Target, a YolD-like family protein from Bacillales (possibly one domain of it): MTINPGDFSIAASQEFWMKGLLERLEVECRDMEYRGKPESTVAQCTAMMKDIYRSFQTGCRISMHTWDPFGAEELSGIVRIMNVKPLQIKLELNDGTFKWVWMANIVDTFT

Starting binder, a nanobody: QVQLQESGGGLVQAGGSLRLSCAASGNTVDDDNDGWYRQAPGKEREFVAAINFDDRTLYADSVKGRFTISRDNAKNTVYLQMNSLKPEDTAVYYCASGFNKYWGQGTQVTVSS

A model of the two together, with the target as the first chain:
């Protein structure tokens, strides 16, 4: 007997809401790219969202580069909240302080 | 942290209806990604229904047209209306929130023939 994880599994629901998040993020990222943010591919945005989700789910550390018209930053911490209205994360920094980060301002993630 | 509590389970005859509730407390978020899952004895937990942050819904094929997910942000509560119940719907039903980070302890639904 072969197990099929399609529409009957938890994975299908994860694909459902991940797709919704990526659709929302893509719209916001296109606006930021119009304003000068470096362009990203769908694959890069997907990998970034998976890294964010892993940090949120497991408490593992994540690093990221951010961009906005006023400058760029490198941040490291743990994703404590994933918010969708607005599309932001709450990052707990190494010193125990917190910073809200717009997901559309994130250029890439790494561990 | 978010705590979830299911209620509304019980014993019902085939063809009957039940309404499950999932009350959230703690650091709750309006229009989260919320869902219902179920697990029958000896089987893996399976997806039943979800409501996304943009109010779009998804249902497992086995429950489409019979089950309806909804939510009330003012009460921090998610519902599952279950109509035309079948013995195959017998399971422990779990709610989940926060992109499947938070889970309730489950409520038993038993559908007799």
């Amino acid at each position: 007997m072969t197990i099929n994880p399609g529409d009957f599994s938890i994975a299908a629901s994860q694909e459902f809401w991940m797709k919704g998040l990526l659709e929302r993020l893509e719209v916001e990222c296109r606006d930021m790219e119009y304003r000068g943010k470096p362009e990203s591919t769908v694959a890069q945005c997907t990998a970034m969202m998976k890294d964010i989700y892993r940090s949120f789910q497991t408490g593992c550390r994540i690093s990221m580069h951010t961009w906005d018209p006023f400058g760029a930053e490198e941040l490291s911490g743990i994703v404590r909240i994933m918010n969708v209205k607005p599309l932001q994360i709450k990052l707990e920094l190494n010193d125990g302080t917190f910073k809200w980060v717009w997901m559309a301002n994130i250029v890439d993630t790494f561990t | 942290q978010v705590q979830l509590q299911e209620s509304g389970g019980g014993l019902v005859q085939a063809g009957g209806s039940l309404r499950l509730s999932c009350a959230a407390s703690g650091n709750t978020v309006d229009d989260d990604n919320d869902g219902w899952y179920r697990q029958a004895p000896g089987k893996e937990r399976e997806f039943v229904a979800a409501i996304n942050f943009d109010d779009r819904t998804l249902y497992a094929d086995s429950v489409k047209g019979r089950f309806t997910i909804s939510r009330d942000n003012a009460k921090n509560t998610v519902y599952l209306q279950m109509n035309s119940l079948k013995p195959e719907d017998t399971a422990v039903y779990y709610c989940a929130s926060g992109f499947n980070k938070y889970w309730g302890q489950g409520t038993q639904v038993t559908v007799s023939s």

Numbering runs sequentially along each chain, without an antibody scheme. The site combines the target's helical stretch from I10 to E23, its helical Y53, F56 and Q57, and a strand and loop spanning I81 to K85. The binder meets it with all three CDRs and some framework. Nothing here comes from an assay: structures and outcomes alike are computed. Each trial makes changes to the incumbent, the best binder so far.

Under trial 1's D to M at position 31, N to L at 33 and K to Y at 101, predicted binding is much worse. The old side chains made a salt bridge to target K85 and hydrogen bonds to target W17 and the F56 backbone. The variant has no reliable pose, so losing those polar links is only a plausible explanation.

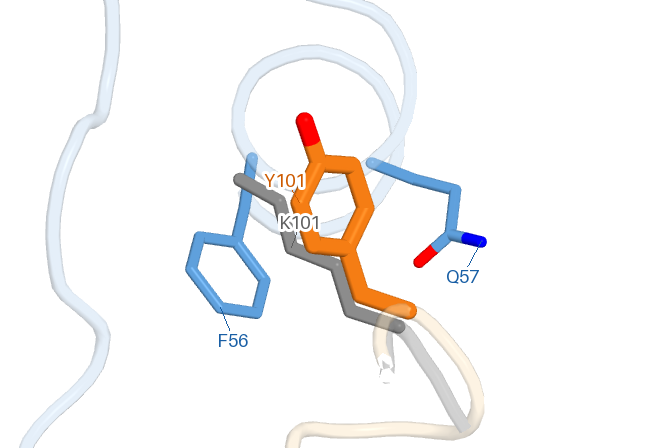
K to Y at 101, overlaid on the earlier pose near target F56 and Q57, with the old side chain gray, the new orange and the target blue. Throughout, dashed lines are the polar contacts of just the one model drawn; some don't hold up in repeat predictions, and the text doesn't count them.

Consider trial 2, N to F at position 33, F to L at 99 and K to T at 101, which greatly worsens predicted binding. Binder F99 lay against target W17, L21 and V84, a greasy patch that leucine may fill less well. With the variant's placement uncertain, no single change can be blamed.

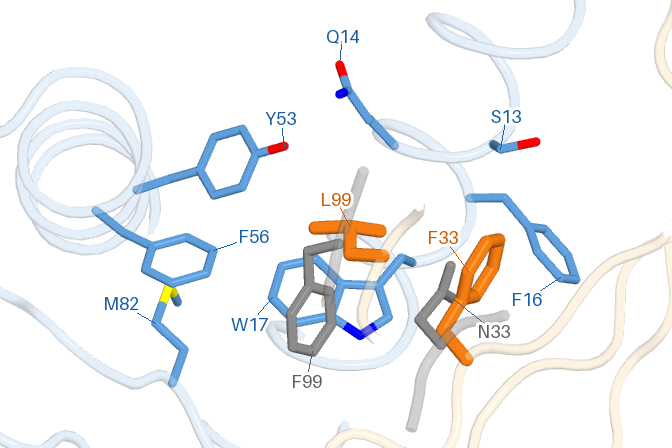
F to L at 99 and N to F at 33, with target F16, W17, Y53 and F56.

Introduced in trial 3, D to N at position 31, N to S at 33 and F to W at 53 produce a predicted gain in binding. Binder N31 trades the salt bridge for a hydrogen bond to the target's M82 backbone, while S33 still touches target W17 without the hydrogen bond. Binder W53 keeps target G20, L21 and V84, adding W17 and a backbone hydrogen bond to K85. Binder V29, D30 and A50 also pick up target I81, V84 and W17, respectively. The larger ring plausibly helps, but the credit is shared, and all three changes enter the incumbent.

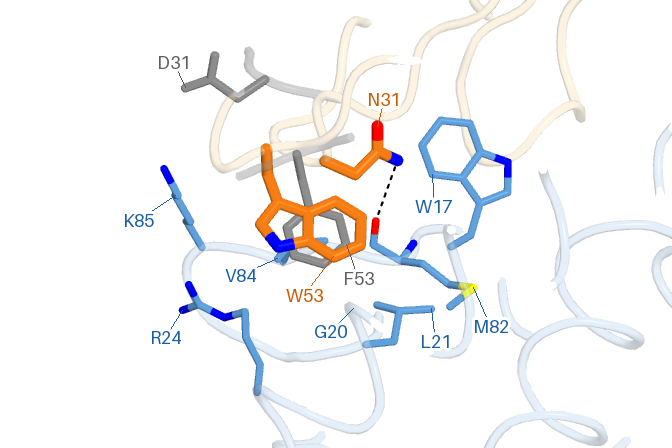
F to W at 53 and D to N at 31, with target W17, G20, L21, M82, V84 and K85.

Trial 4, D to E at position 34, T to P at 57 and G to L at 98, is a large predicted loss for binding. Binder D34 and T57 only grazed the target, while G98 made a backbone hydrogen bond to target Q57. No dependable pose emerges; perhaps proline and the loss of glycine distort the loops.

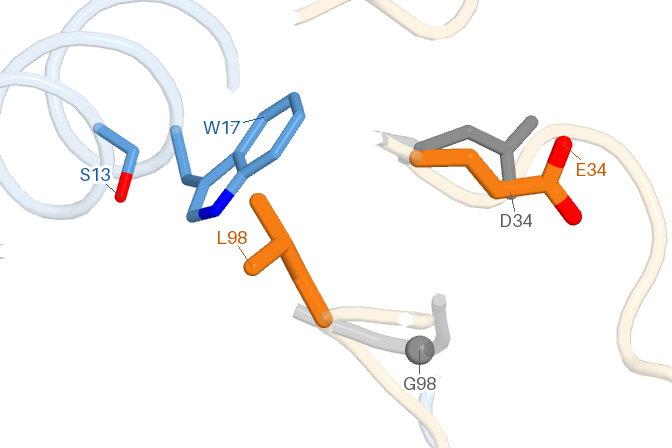
G to L at 98 and D to E at 34, overlaid on the earlier pose near target S13 and W17.

When trial 5 applies D to Y at position 30, W to G at 53 and F to L at 99, the hold on the target should weaken sharply. Binder Y30 reaches target F56, I81 and M82, and L99 keeps phenylalanine's partners. But G53 retains only its backbone bond to target K85, and binder V29, N31 and position 30 lose their previous links. Removing the indole is a likely cost.

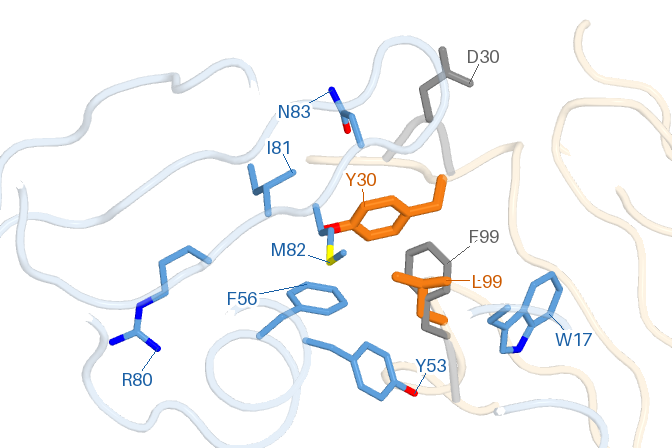
F to L at 99 and D to Y at 30, with target W17, Y53, F56, I81 and M82.

Judged against the incumbent, trial 6, D to E at position 34, G to R at 98 and K to L at 101, has a far looser predicted hold. Leucine cannot reproduce the lysine side chain's hydrogen bonding at the target's F56 backbone, and arginine may crowd the space at 98. Without a trustworthy pose, both are conjecture.

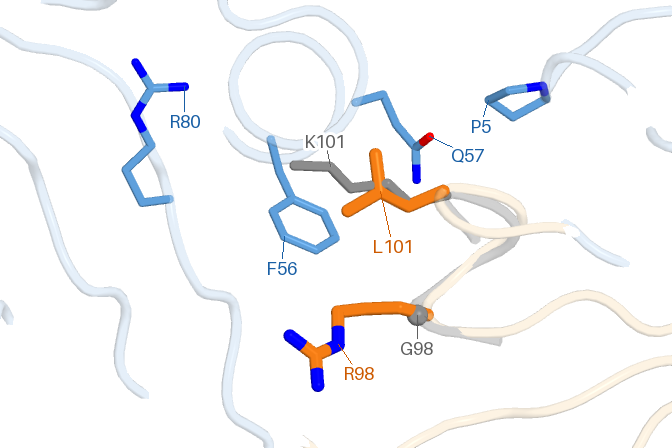
K to L at 101 and G to R at 98, overlaid on the earlier pose near target F56 and Q57.

Under trial 7's N to H at position 100, predicted binding is worse. Histidine keeps the hydrogen bond to target S13 and adds contact with target I10, Q14 and W17. However, binder D30 and N31 lose their hydrogen bonds to the target backbone. The ring may shift the binder, so that extra contact here costs contact elsewhere.

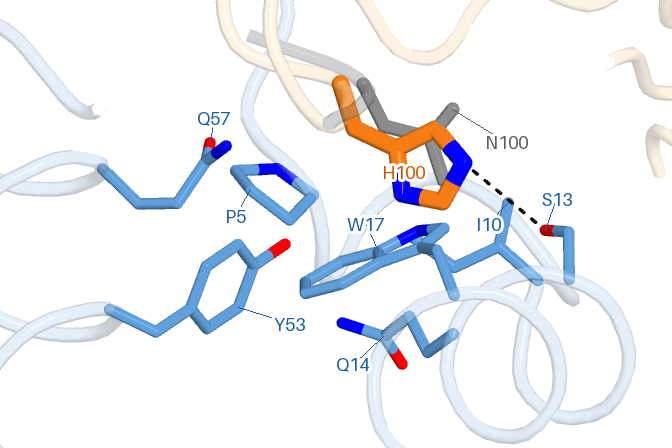
N to H at 100, with target I10, S13, Q14 and W17.

Consider trial 8, L to W at position 58, which severely worsens predicted binding. Leucine rested against target A12 and F16, and the variant cannot be placed with confidence. The indole is probably too bulky for this spot against the helix.

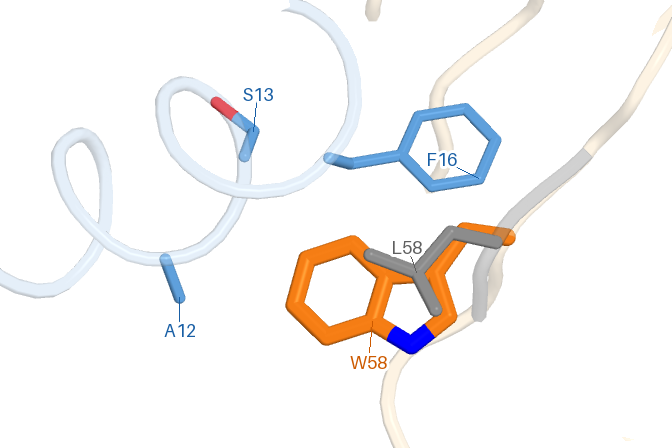
L to W at 58, with target A12, S13 and F16.

Introduced in trial 9, D to G at position 34, F to Y at 99 and Q in place of K at 101 produce a large predicted loss in binding. The incumbent's F99 nestles among target W17, L21, Y53, F56 and M82, where a hydroxyl might go unsatisfied. The pose is unresolved, and the other changes could matter as much.

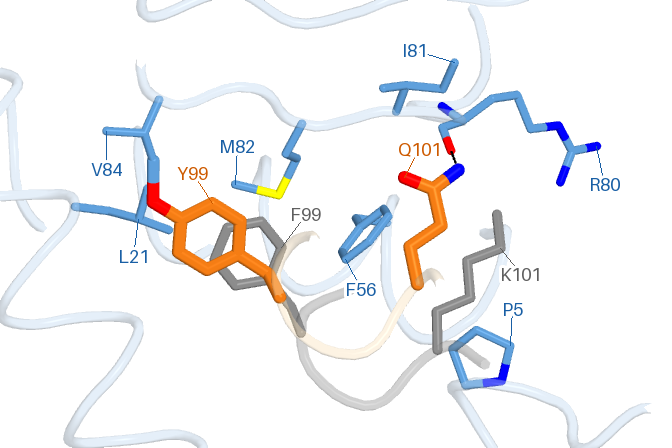
F to Y at 99 and K to Q at 101, with target L21, F56, M82 and V84.

Trial 10, F to K at position 99, is a major predicted loss for binding. This change alone leaves no convincing pose. It swaps an aromatic ring for a charge among largely hydrophobic target side chains, and shedding the water around that charge is presumably costly.

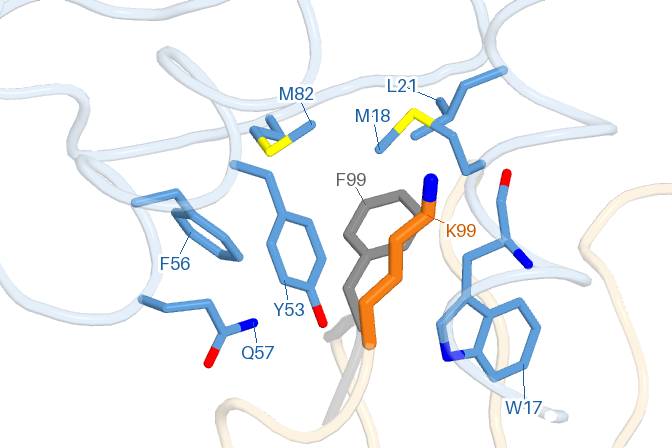
F to K at 99, overlaid on the earlier pose near target W17, L21, Y53, F56 and M82.

When trial 11 applies S to R at position 33, N to T at 52 and N to S at 100, binding should weaken greatly. The old residues lined the target helix at S13, F16 and W17. Arginine may not fit where serine did, and serine at 100 may fall short of target S13, but no firm pose is available to check.

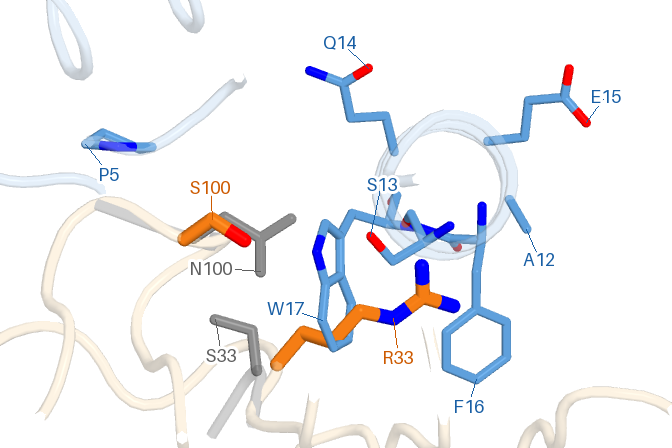
N to S at 100 and S to R at 33, overlaid on the earlier pose near target S13, F16 and W17.

Judged against the incumbent, trial 12, D to A at position 34, N to D at 52 and K to S at 101, has a looser predicted hold. Positions 34 and 52 keep their contacts. Binder S101 still touches target F56 but hydrogen-bonds to Q57 instead of the F56 backbone, and binder D30 and N31 lose their hydrogen bonds. Lysine's reach may be what is missed.

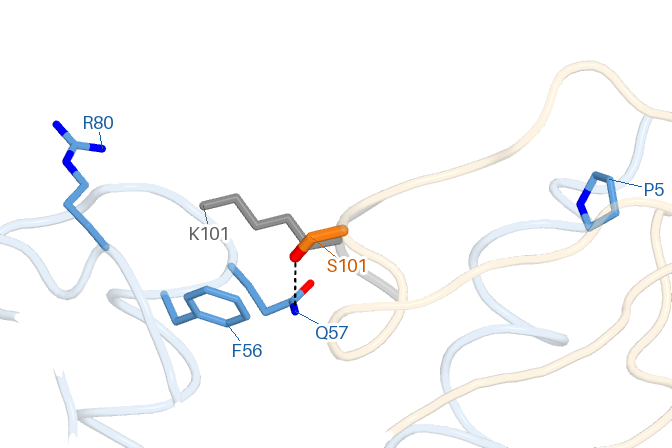
K to S at 101, with target F56 and Q57.

Under trial 13's D to I at position 34, W to L at 53 and F to Q at 99, predicted binding is far worse. Both aromatic rings that met target W17 and L21 are gone, one replaced by a polar amide. That could explain why the model finds no settled pose.

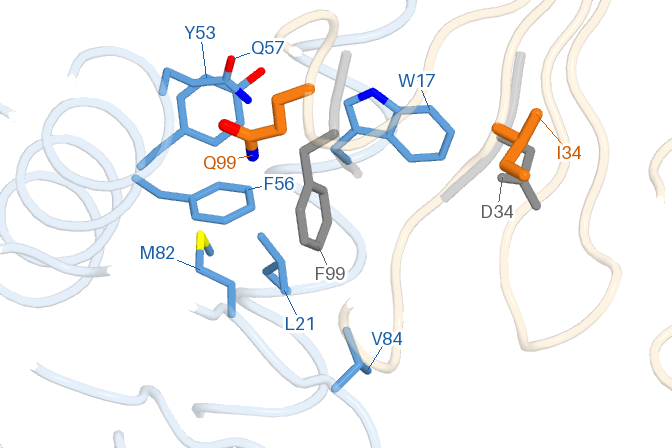
F to Q at 99 and D to I at 34, overlaid on the earlier pose near target W17, L21, Y53 and F56.

Consider trial 14, W to F at position 53, F to P at 99 and K to L at 101, which badly worsens predicted binding. The new contacts cannot be read reliably. Proline removes both the aromatic ring and the backbone NH at 99, where the binder's main chain bonded to target Y53 and Q57, making it a natural suspect.

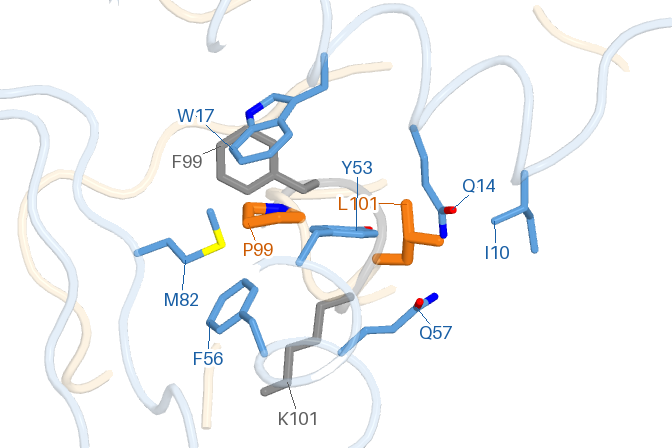
F to P at 99 and K to L at 101, with target W17, Y53, F56 and Q57.

Introduced in trial 15, V to T at position 29, T to D at 57 and F to I at 99 produce a steep predicted loss in binding. Binder I99 keeps target W17 and Y53 but loses L21, F56, M82 and the bond to Q57, suggesting that it underfills the pocket. Binder T29 leaves target I81, D30 and N31 lose their hydrogen bonds, and D57 stays peripheral.

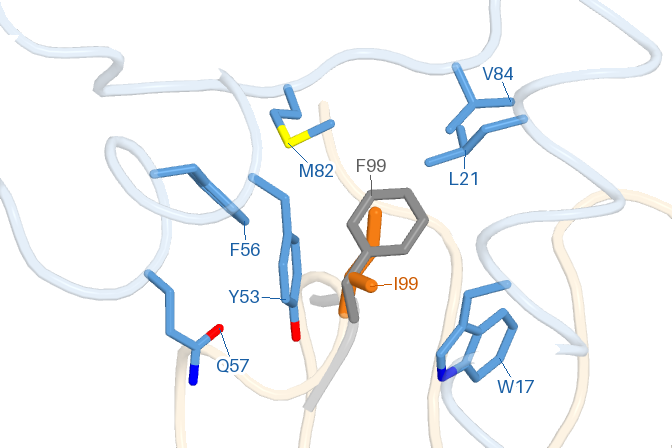
F to I at 99, with target W17, L21, Y53, F56 and M82.

Trial 16, N to D at position 52, is a predicted gain for binding and joins the incumbent. Aspartate lies against target F16 and W17 just as asparagine did, and binder D30 loses its backbone bond to target V84, so the contacts do not explain the gain. The result does suggest that trial 12 suffered from its changes at 34 or 101.

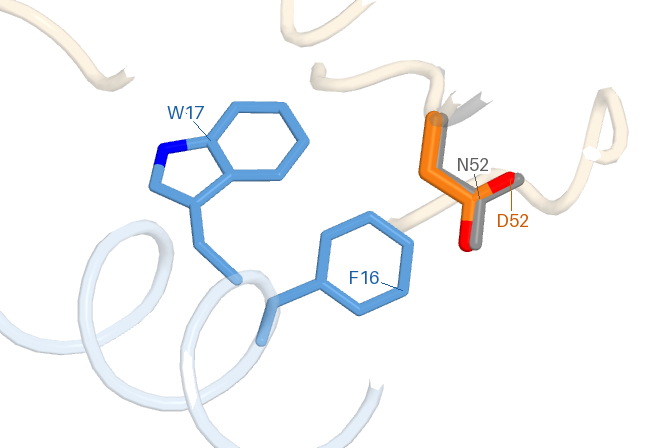
N to D at 52, with target F16 and W17.

When trial 17 applies W to F at position 53, binding should weaken. Phenylalanine keeps target G20, L21, V84 and the backbone bond to K85, and gains R24, but no longer rests against W17 or K85. Binder D54 also loses a salt bridge to target K85. New contacts from binder D30, R56 and F99 apparently do not compensate, which supports a role for the broader indole.

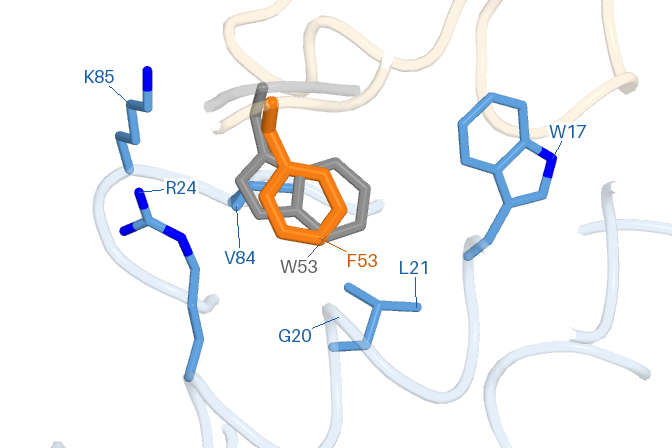
W to F at 53, with target W17, G20, L21, R24, V84 and K85.

The best design is that of trial 16, carrying N31, S33, D52 and W53. Its modelled interface is confident, and it is predicted to bind far better than the start.

Final binder: QVQLQESGGGLVQAGGSLRLSCAASGNTVDNDSDGWYRQAPGKEREFVAAIDWDDRTLYADSVKGRFTISRDNAKNTVYLQMNSLKPEDTAVYYCASGFNKYWGQGTQVTVSS

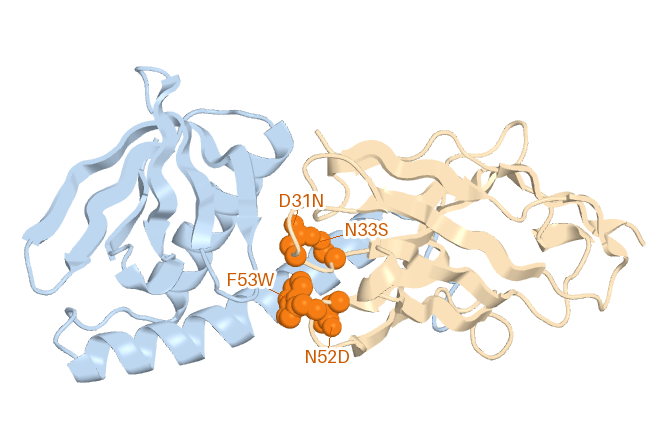
The whole final complex, with the target pale blue, the binder pale orange and the changed side chains as orange spheres.

The predictions favor two aromatic anchors around target W17 and L21: tryptophan at binder position 53, extending to V84 and K85, and phenylalanine at 99, extending to Y53, F56 and M82. Against the target helix they favor modest side chains, namely binder D52, L58 and N100, with S33 supported only in combination. At the edges, the best model keeps binder V29 on target I81, N31 and K101 bonded to the target backbone, and D54 and R56 paired with target K85 and E23. Framework Y37, F47 and W103 cover target I10 and S13, though none was varied.

The single changes argue against a charge at 99, a smaller ring at 53 and extra bulk at 58 or 100. Every variant altering 34, 98 or 101 also fared worse in prediction, but always with other changes present, so those warnings are less certain.